Fitting an antibody to a bacterial cupin

A phenylalanine stands on a strand at one side of this binding site, offering an aromatic ring among largely polar neighbours. It belongs to a bacterial cupin, and the binder is an antibody Fv. Every structure and binding effect here comes from computation, with nothing measured.

Target: MDIKNYFVNSEIKTKDFGNGIRRKILSYNDNLMIVEVYFDENAEMEVHAHPHEQITYIIEGEFEFNIDGNKRICKPGDSTYKQANIKHGAVCRKKGKLIDIFTPCRQDFLDKQ

Starting antibody: VH: EVKLEESGGGLVQPGGSMKLSCAASGFLFYMDSLDWVRQSPEKGLEWVAEIKYKSDGYATNYAESVKGRFTISRDDSRSVVYLQMNNLKPEDTGIYYCTGAPSYYWGQGTTLTVSS VL: DIVLTQSPASLAVSLGQRATISCRASESVIFETINMMNWFQQKAGQPPKFLIYAAKRLFSGVPARFSGSGSGTDFSLIIHPVEEDDTAVYFCQQIKKVPITFGGGTKLEIK

In silico complex, binder last:
């Protein structure tokens, strides 16, 4: 399979989880994945963990992150790093948008054919 | 800590019915598709059913051997996935596992025996 | 359906040596550049335990002596050095398409 270099955001479907959170899977291979996540105000991503390392970058809105019990408000331009298996979650304080970058790829986000 | 706990297995006669439950915690249940997988000495590990999340309309898929007889469902408010099994046959005998995040996590299993 | 054929059905390996377990898929398991192939360990009386995803990525807590290789249709699980605790049955699994399918298993014994 040839390497896909370009992913067009407007062609990508948004998944709506019904809890005020929606996700677009942008670009990826087996080692990297970037996703775009939209939060309604007060929407919560509960504390959870996964084996993937994760960077989050805030594009819009305001989020209270909880990383291993340490809470902090993040605003546009701020970012977070989460090591493998660290417990983390977030509450959206102002309706917004962020990107998550994972390594390795979150194959659990990919639909089976 | 991720936990998946299956229950509801037991002995049932051919033609009978049984409902399995799997209680889940420790991961974002509502954002994950859930599966049932069974295991027997004769057939090994065999995927049974999948249920997707709300954004996919809770769409389901079934192994051909169980279509029309088994129904997978989920209750996101309780973080439980179910398997309703009807018109059971001896070949349905095995250990039934619930799995999440596709197969990263497995429960301990619950045993179904279909026998006269 | 994608059929997964494991070989050998069983093997006995001396402590400290290398075990190699093969899994062959009847068609490519690549989805959008990712090998949708997983490996599991199952010890007697226990549920399967996740070892490797995406053909070669170790799951959290899996020792570095486990490794995976291959792409497309041909895959290997390698255990080196083999330890007493590795006595188990090992399964490959494809998650590219439904029905999800498993290999028949490979029993590893320490001689």
């Amino acid at each position: 399979m040839d390497i896909k270099n370009y992913f067009v955001n407007s062609e990508i479907k948004t998944k709506d989880f019904g809890n005020g959170i929606r996700r677009k899977i942008l670009s990826y291979n087996d080692n990297l994945m970037i996703v775009e996540v939209y939060f309604d105000e007060n929407a919560e991503m509960e504390v959870h963990a996964h084996p993937h390392e994760q960077i989050t970058y805030i594009i819009e809105g305001e989020f209270e992150f909880n990383i291993d019990g340490n809470k902090r408000i993040c605003k546009p331009g701020d970012s977070t790093y989460k090591q493998a298996n660290i417990k983390h979650g977030a509450v959206c304080r102002k309706k917004g948008k962020l990107i998550d970058i994972f390594t390795p790829c979150r194959q659990d986000f990919l639909d089976k054919q | 800590e991720v936990k998946l706990e299956e229950s509801g297995g037991g002995l049932v006669q051919p033609g009978g019915s049984m409902k399995l439950s799997c209680a889940a915690s420790g991961f974002l249940f509502y954002m994950d598709s859930l599966d049932w997988v069974r295991q027997s000495p004769e057939k090994g590990l065999e995927w049974v059913a999948e249920i997707k999340y709300k954004s996919d309309g809770y769409a389901t898929n079934y192994a051909e051997s169980v279509k029309g007889r088994f129904t997978i469902s989920r209750d996101d408010s309780r973080s439980v996935v179910y398997l309703q099994m009807n018109n059971l046959k001896p070949e349905d005998t095995g250990i039934y596992y619930c799995t999440g995040a596709p197969s990263y996590y497995w429960g301990q299993g619950t045993t179904l025996t279909v026998s006269s | 359906d994608i059929v997964l054929t494991q070989s050998p059905a069983s093997l006995a390996v001396s402590l400290g040596q290398r075990a190699t377990i093969s899994c062959r898929a009847s068609e490519s398991v690549i989805f959008e550049t990712i090998n949708m192939m997983n490996w599991f360990q199952q010890k007697a009386g226990q549920p399967p335990k996740f070892l490797i995803y995406a053909a070669k990525r170790l799951f959290s807590g899996v020792p570095a002596r486990f490794s995976g290789s291959g792409s497309g249709t041909d895959f290997s699980l390698i255990i080196h050095p083999v330890e007493e605790d590795d006595t188990a049955v090992y399964f490959c699994q494809q998650i590219k398409k439904v029905p999800i399918t498993f290999g028949g298993g490979t029993k590893l014994e320490i001689k």

Numbering runs sequentially along each chain. Antibody residues are marked heavy or light, and unmarked contact partners belong to the target. Each step edits the parent, the best design so far.

Step 1. Predicted verdict on heavy Tyr30 to Phe with light Arg57 to Tyr: improved binding. Without its hydroxyl, heavy Phe30 trades hydrogen bonds to Asn19 and Glu46 for packing against Phe17 and Ile21, natural partners for a nonpolar ring. Light Tyr57 replaces a salt bridge to Asp30 with a hydrogen bond and still rests on Pro104. Both edits carry forward.

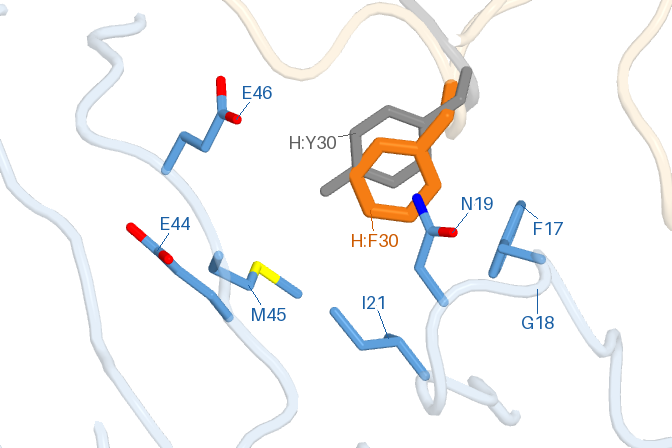
Heavy Tyr30 to Phe near Phe17, Asn19, Ile21 and Glu46, with the old side chain gray, the new orange and the target blue. In every panel, a dashed line is a polar contact in that particular model; only those that persist from model to model count as bonds in the text.

Step 2. Built into the parent, heavy Phe27 to His and light Ile95 to Ala loosen predicted binding. Heavy Phe27 only grazes His48, and its replacement finds no steady partner. Light Ala95 loses isoleucine's packing on Gln107, perhaps leaving a gap. The parent stays.

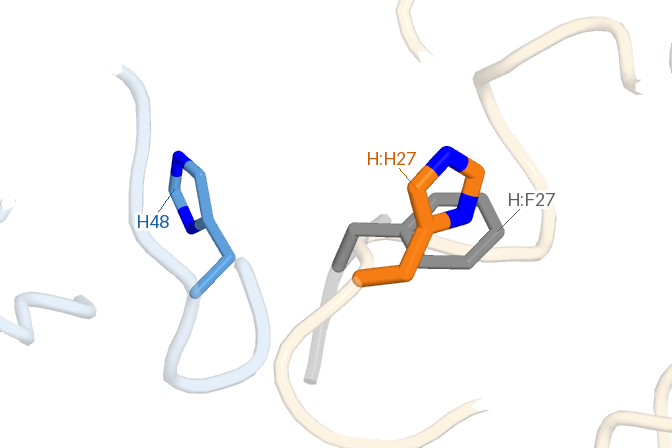
Heavy Phe27 to His beside the target's His48.

Step 3. Heavy Leu28 to Tyr with light Ile34 to Tyr is probably far looser than the parent, by prediction. Heavy Leu28 lies against Met45, Glu46 and His48, and light Ile34 against Tyr28, Asn29, Asp30 and Cys105. The variant cannot be placed reliably, so there are no new contacts to explain the loss. Both edits are dropped.

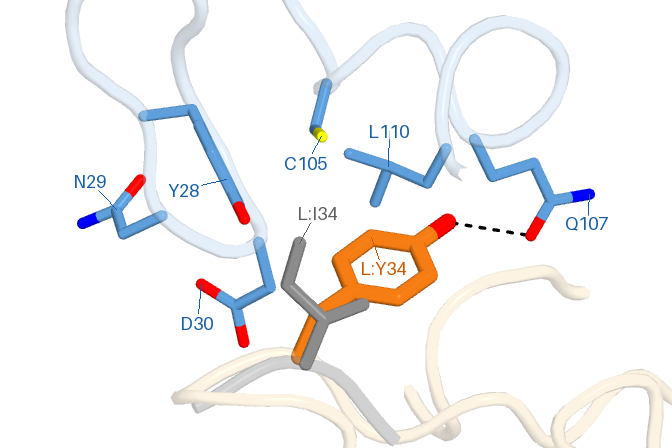
Light Ile34 to Tyr near Tyr28, Asn29, Asp30 and Cys105.

Step 4. With heavy Tyr53 to Pro, light Glu32 to Arg and light Lys96 to Tyr, the modelled interaction benefits. Light Tyr96 keeps a backbone hydrogen bond to Gln113 and adds packing there. Light Arg32 retains the hydrogen bond to Tyr28, despite a like charge nearby on Lys4. Heavy Pro53 gives up bonds to Lys15 and Asp111, so contacts only partly explain the gain. This becomes the parent.

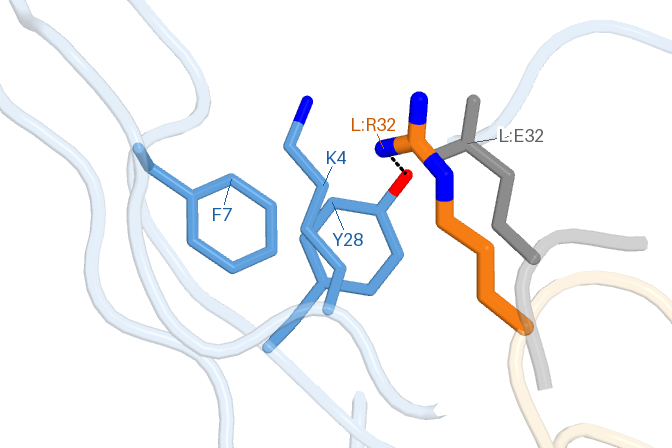
Light Glu32 to Arg near Lys4, Phe7 and Tyr28.

Step 5. For heavy Leu28 to Trp, light Tyr53 to Leu and light Ile95 to Val, computed affinity falls sharply. Heavy Trp28 adds hydrogen bonds to His48 and the Glu46 backbone. However, light Leu53, in the framework, leaves Pro51 and Pro104 for Gln107, which light Val95 scarcely reaches. Lost packing may outweigh the new bonds. Nothing is kept.

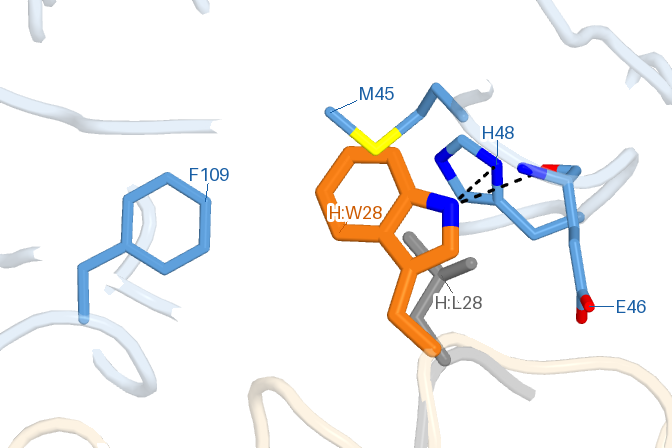
Heavy Leu28 to Trp near Met45, Glu46 and His48.

Step 6. As for heavy Ala101 to Tyr, light Ile30 to Glu and light Tyr96 to Gln, the binder is predicted to bind much worse. Heavy Tyr101 gains packing on Asp108 and Lys112, and light Gln96 still holds Gln113. Light Glu30 loses isoleucine's contact with Met1, plausibly because a charge suits methionine poorly. The culprit is unclear, and the parent stands.

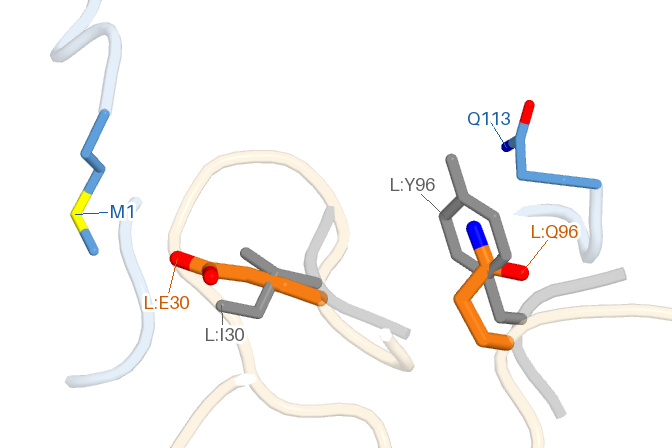
Light Tyr96 to Gln and light Ile30 to Glu, with Gln113 and Met1.

Step 7. The computed verdict on light Met36 to Tyr, Ser60 to Pro and Tyr96 to Lys is weaker binding. Light Tyr36 packs on Gln107 as methionine does. Light Pro60 touches Pro51 and Asn85 but cannot supply serine's hydrogen bond to the latter. Light Lys96 keeps its backbone bond to Gln113 while losing the packing. The edits are discarded.

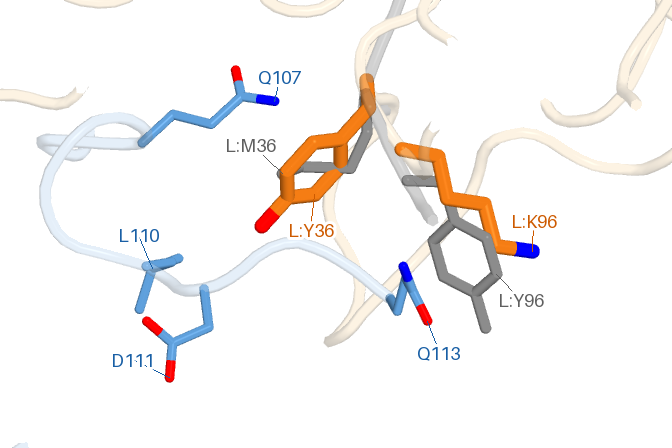
Light Tyr96 to Lys and light Met36 to Tyr near Gln107 and Gln113.

Step 8. Introduced together, heavy Leu28 to Pro and heavy Ser55 to Ala tighten predicted binding. Heavy Pro28 lets go of Glu46 but stays on Met45 and His48. Heavy Ala55 keeps serine's packing along Lys15, Asp16 and Phe17 and adds a backbone hydrogen bond to Asp16, while heavy Pro53 now meets Phe17. Compact residues may let these loops settle closer. Both join the parent.

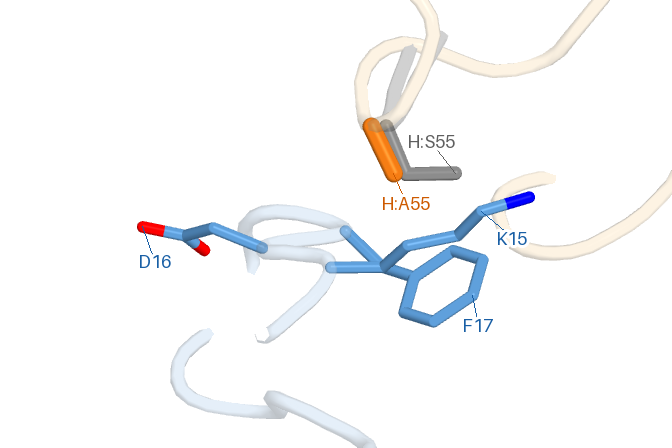
Heavy Ser55 to Ala alongside Lys15, Asp16 and Phe17.

Step 9. Heavy Pro53 to Tyr, light Thr33 to Ser and light Tyr57 to Val together look looser than the parent in the model. Heavy Tyr53 regains its hydrogen bond to Lys15. But light Ser33, lacking threonine's methyl, loses Met1, and light Val57 keeps Pro104 without being able to bond to Asp30. The parent remains.

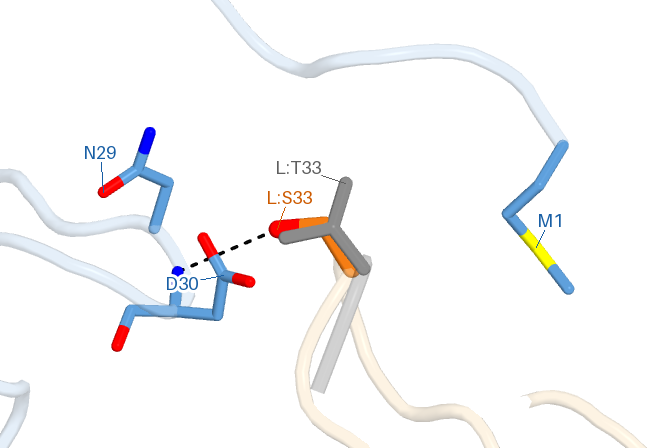
Light Thr33 to Ser near Met1, Asn29 and Asp30.

Step 10. With light Ile34 to Phe and light Tyr57 to Asn, the predicted interaction suffers. Light Phe34 keeps isoleucine's partners and also reaches Leu110. Light Asn57 loses Asp30 and only brushes Pro104. Alongside the valine result, this suggests the position needs reach as well as a hydrogen-bond donor. Neither edit survives.

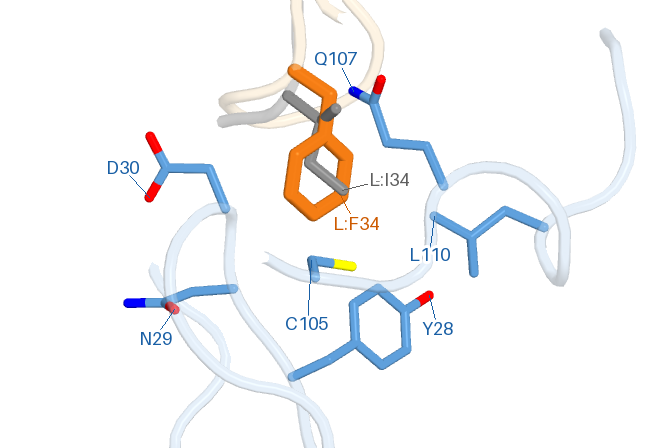
Light Ile34 to Phe near Tyr28, Asp30, Cys105 and Leu110.

Step 11. For light Arg32 to Leu, Ile95 to Trp and Lys97 to Leu, modelled affinity decreases. Light Leu32 removes the like charge near Lys4, but also the hydrogen bond to Tyr28. Light Trp95 adds Lys112 to its Gln107 contact, and light Leu97 stays on Gln113. Extra nonpolar surface seems not to compensate, and the parent holds.

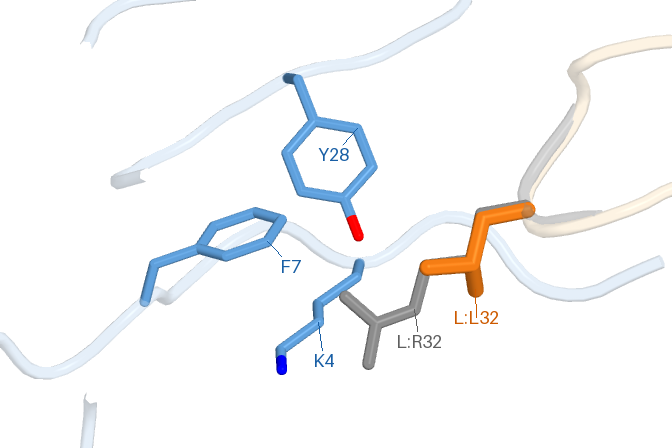
Light Arg32 to Leu near Lys4, Phe7 and Tyr28.

Step 12. As for light Phe31 to Leu and light Met36 to Arg, predicted binding ends up about as before. Light Leu31 keeps Leu110 but loses Tyr28 and Gln113. Where methionine simply packs on Gln107, light Arg36 hydrogen-bonds to it and to the backbone of Gln107, Leu110 and Asp111. The cost of taking arginine out of water may offset those bonds. The parent is retained.

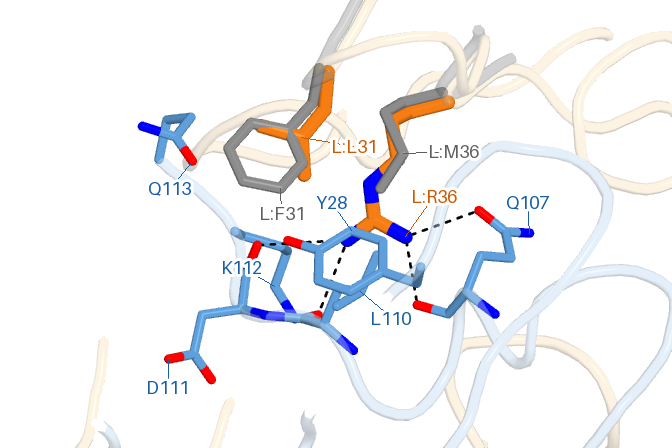
Light Phe31 to Leu and light Met36 to Arg near Tyr28, Gln107, Leu110, Asp111 and Gln113.

Step 13. The prediction for light Arg32 to Trp with light Tyr96 to Trp is poorer binding. Light Trp96 preserves both the backbone bond and the packing at Gln113. Light Trp32 leaves Tyr28 for Asp2, Ile3 and Lys4. As with leucine, the missing hydrogen bond to Tyr28 is a plausible cost. Both are set aside.

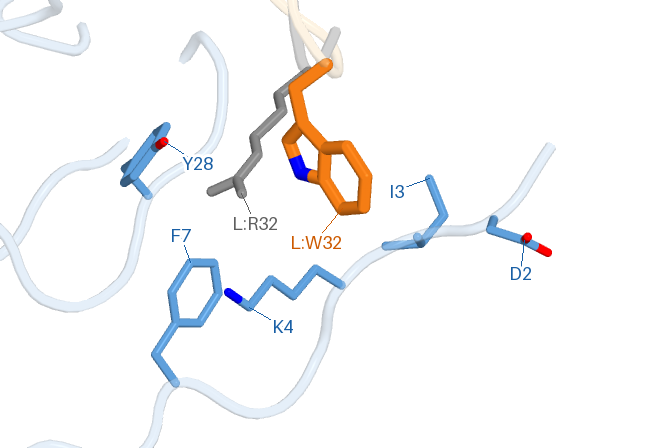
Light Arg32 to Trp near Asp2, Ile3, Lys4 and Tyr28.

Step 14. Placed in the parent, light Phe31 to Leu and light Ile95 to Val roughly preserve computed binding. Light Leu31 loses Tyr28 but holds Leu110 and Gln113, and light Val95 only skims Gln107 and Lys112. Modest trimming appears tolerable here, hinting that step 5's loss comes from its other edits. The parent is unchanged.

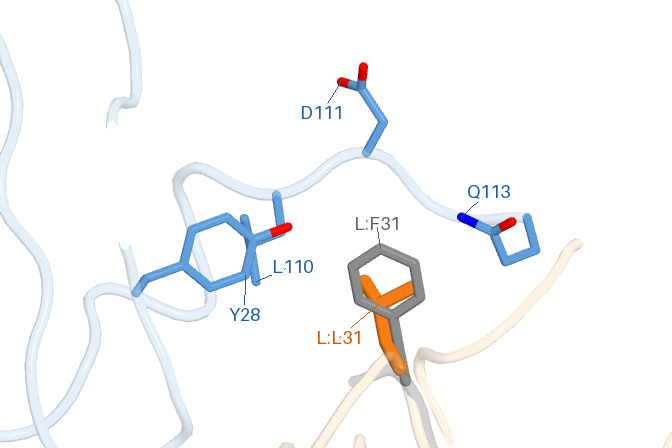
Light Phe31 to Leu near Tyr28, Leu110 and Gln113.

Step 15. Heavy Gly26 to His, Phe30 to Asp and Asp56 to Ala are together predicted to bind far more loosely. Heavy His26 loses even glycine's faint contacts. Heavy Asp30 abandons Phe17 and Ile21, nonpolar partners ill suited to a carboxylate, and heavy Ala56 forfeits the salt bridge to Lys15. None carries forward.

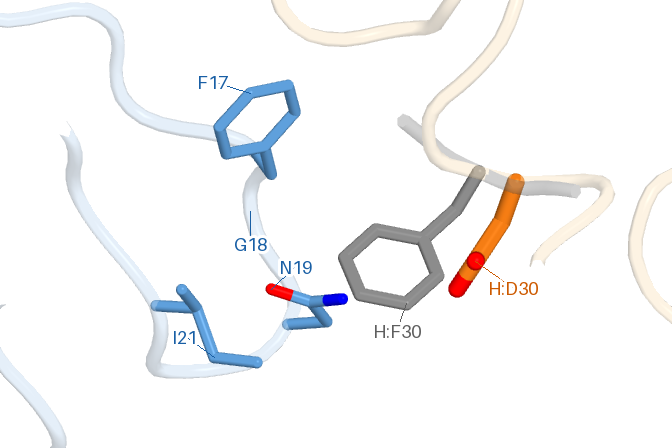
Heavy Phe30 to Asp near Phe17, Asn19 and Ile21.

Step 16. With heavy Asp56 to Val, light Ile30 to Ser and light Phe31 to Trp, the modelled interaction suffers badly. Heavy Val56 again gives up the Lys15 salt bridge. Light Ser30 loses a faint touch on Met1, and light Trp31 keeps Tyr28 and Leu110 but not Gln113. Light Lys56 and Tyr57 also lose their bonds to Asp30. The parent stays.

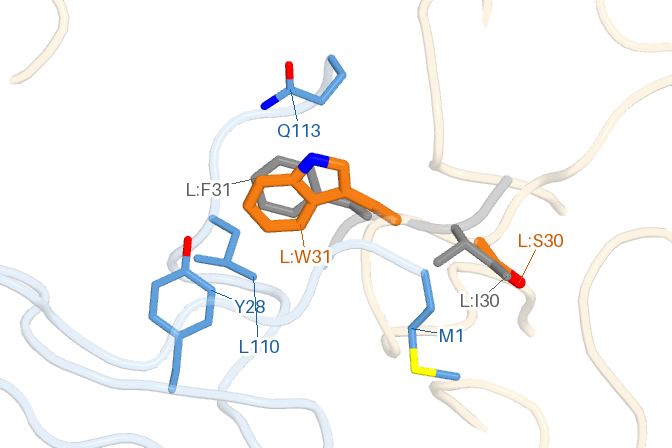
Light Phe31 to Trp and light Ile30 to Ser near Met1, Tyr28, Leu110 and Gln113.

The best design is the one from step 8, predicted to bind far better than the start. It carries heavy Pro28, Phe30, Pro53 and Ala55, and light Arg32, Tyr57 and Tyr96.

Final antibody: VH: EVKLEESGGGLVQPGGSMKLSCAASGFPFFMDSLDWVRQSPEKGLEWVAEIKPKADGYATNYAESVKGRFTISRDDSRSVVYLQMNNLKPEDTGIYYCTGAPSYYWGQGTTLTVSS VL: DIVLTQSPASLAVSLGQRATISCRASESVIFRTINMMNWFQQKAGQPPKFLIYAAKYLFSGVPARFSGSGSGTDFSLIIHPVEEDDTAVYFCQQIYKVPITFGGGTKLEIK

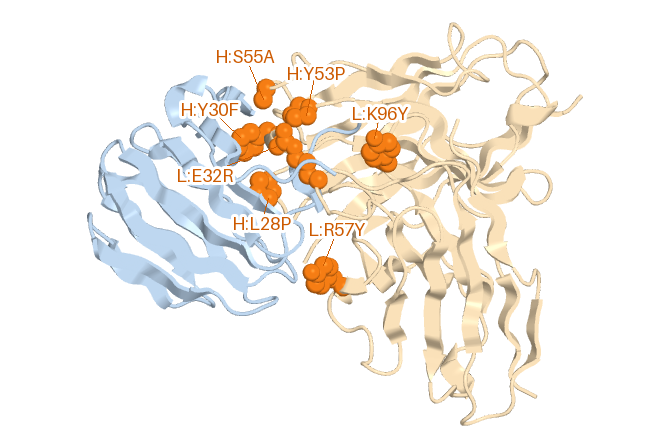
The final complex, with the target pale blue, the antibody pale orange and side chains that differ from the start as orange spheres.

So what does this cupin want? Every step combines edits, so the preferences of single positions remain inferences. On the heavy chain, the predictions favor nonpolar cover for Phe17, Ile21 and Met45, supplied by Phe30 and Met31, with compact residues at heavy 28, 53 and 55. They favor keeping heavy Asp56 opposite Lys15, and the unedited heavy Glu50 pairs with Lys112.

On the light chain, they favor side chains that both pack and hydrogen-bond: light Arg32 at Tyr28, and light Tyr57 spanning Asp30 and Pro104. Light Tyr96 suits Gln113, light Ile34 fits beside Tyr28 and Cys105, and light Tyr53 covers Pro51 and Pro104. Light 31 and 95 tolerate slightly smaller nonpolar residues.

The predictions argue against large aromatics at heavy 28, a charge at heavy 30, removing the acid at heavy 56, shortening light 57 and nonpolar replacements at light 32. They also give little reason to add bulk simply to reach more of the target.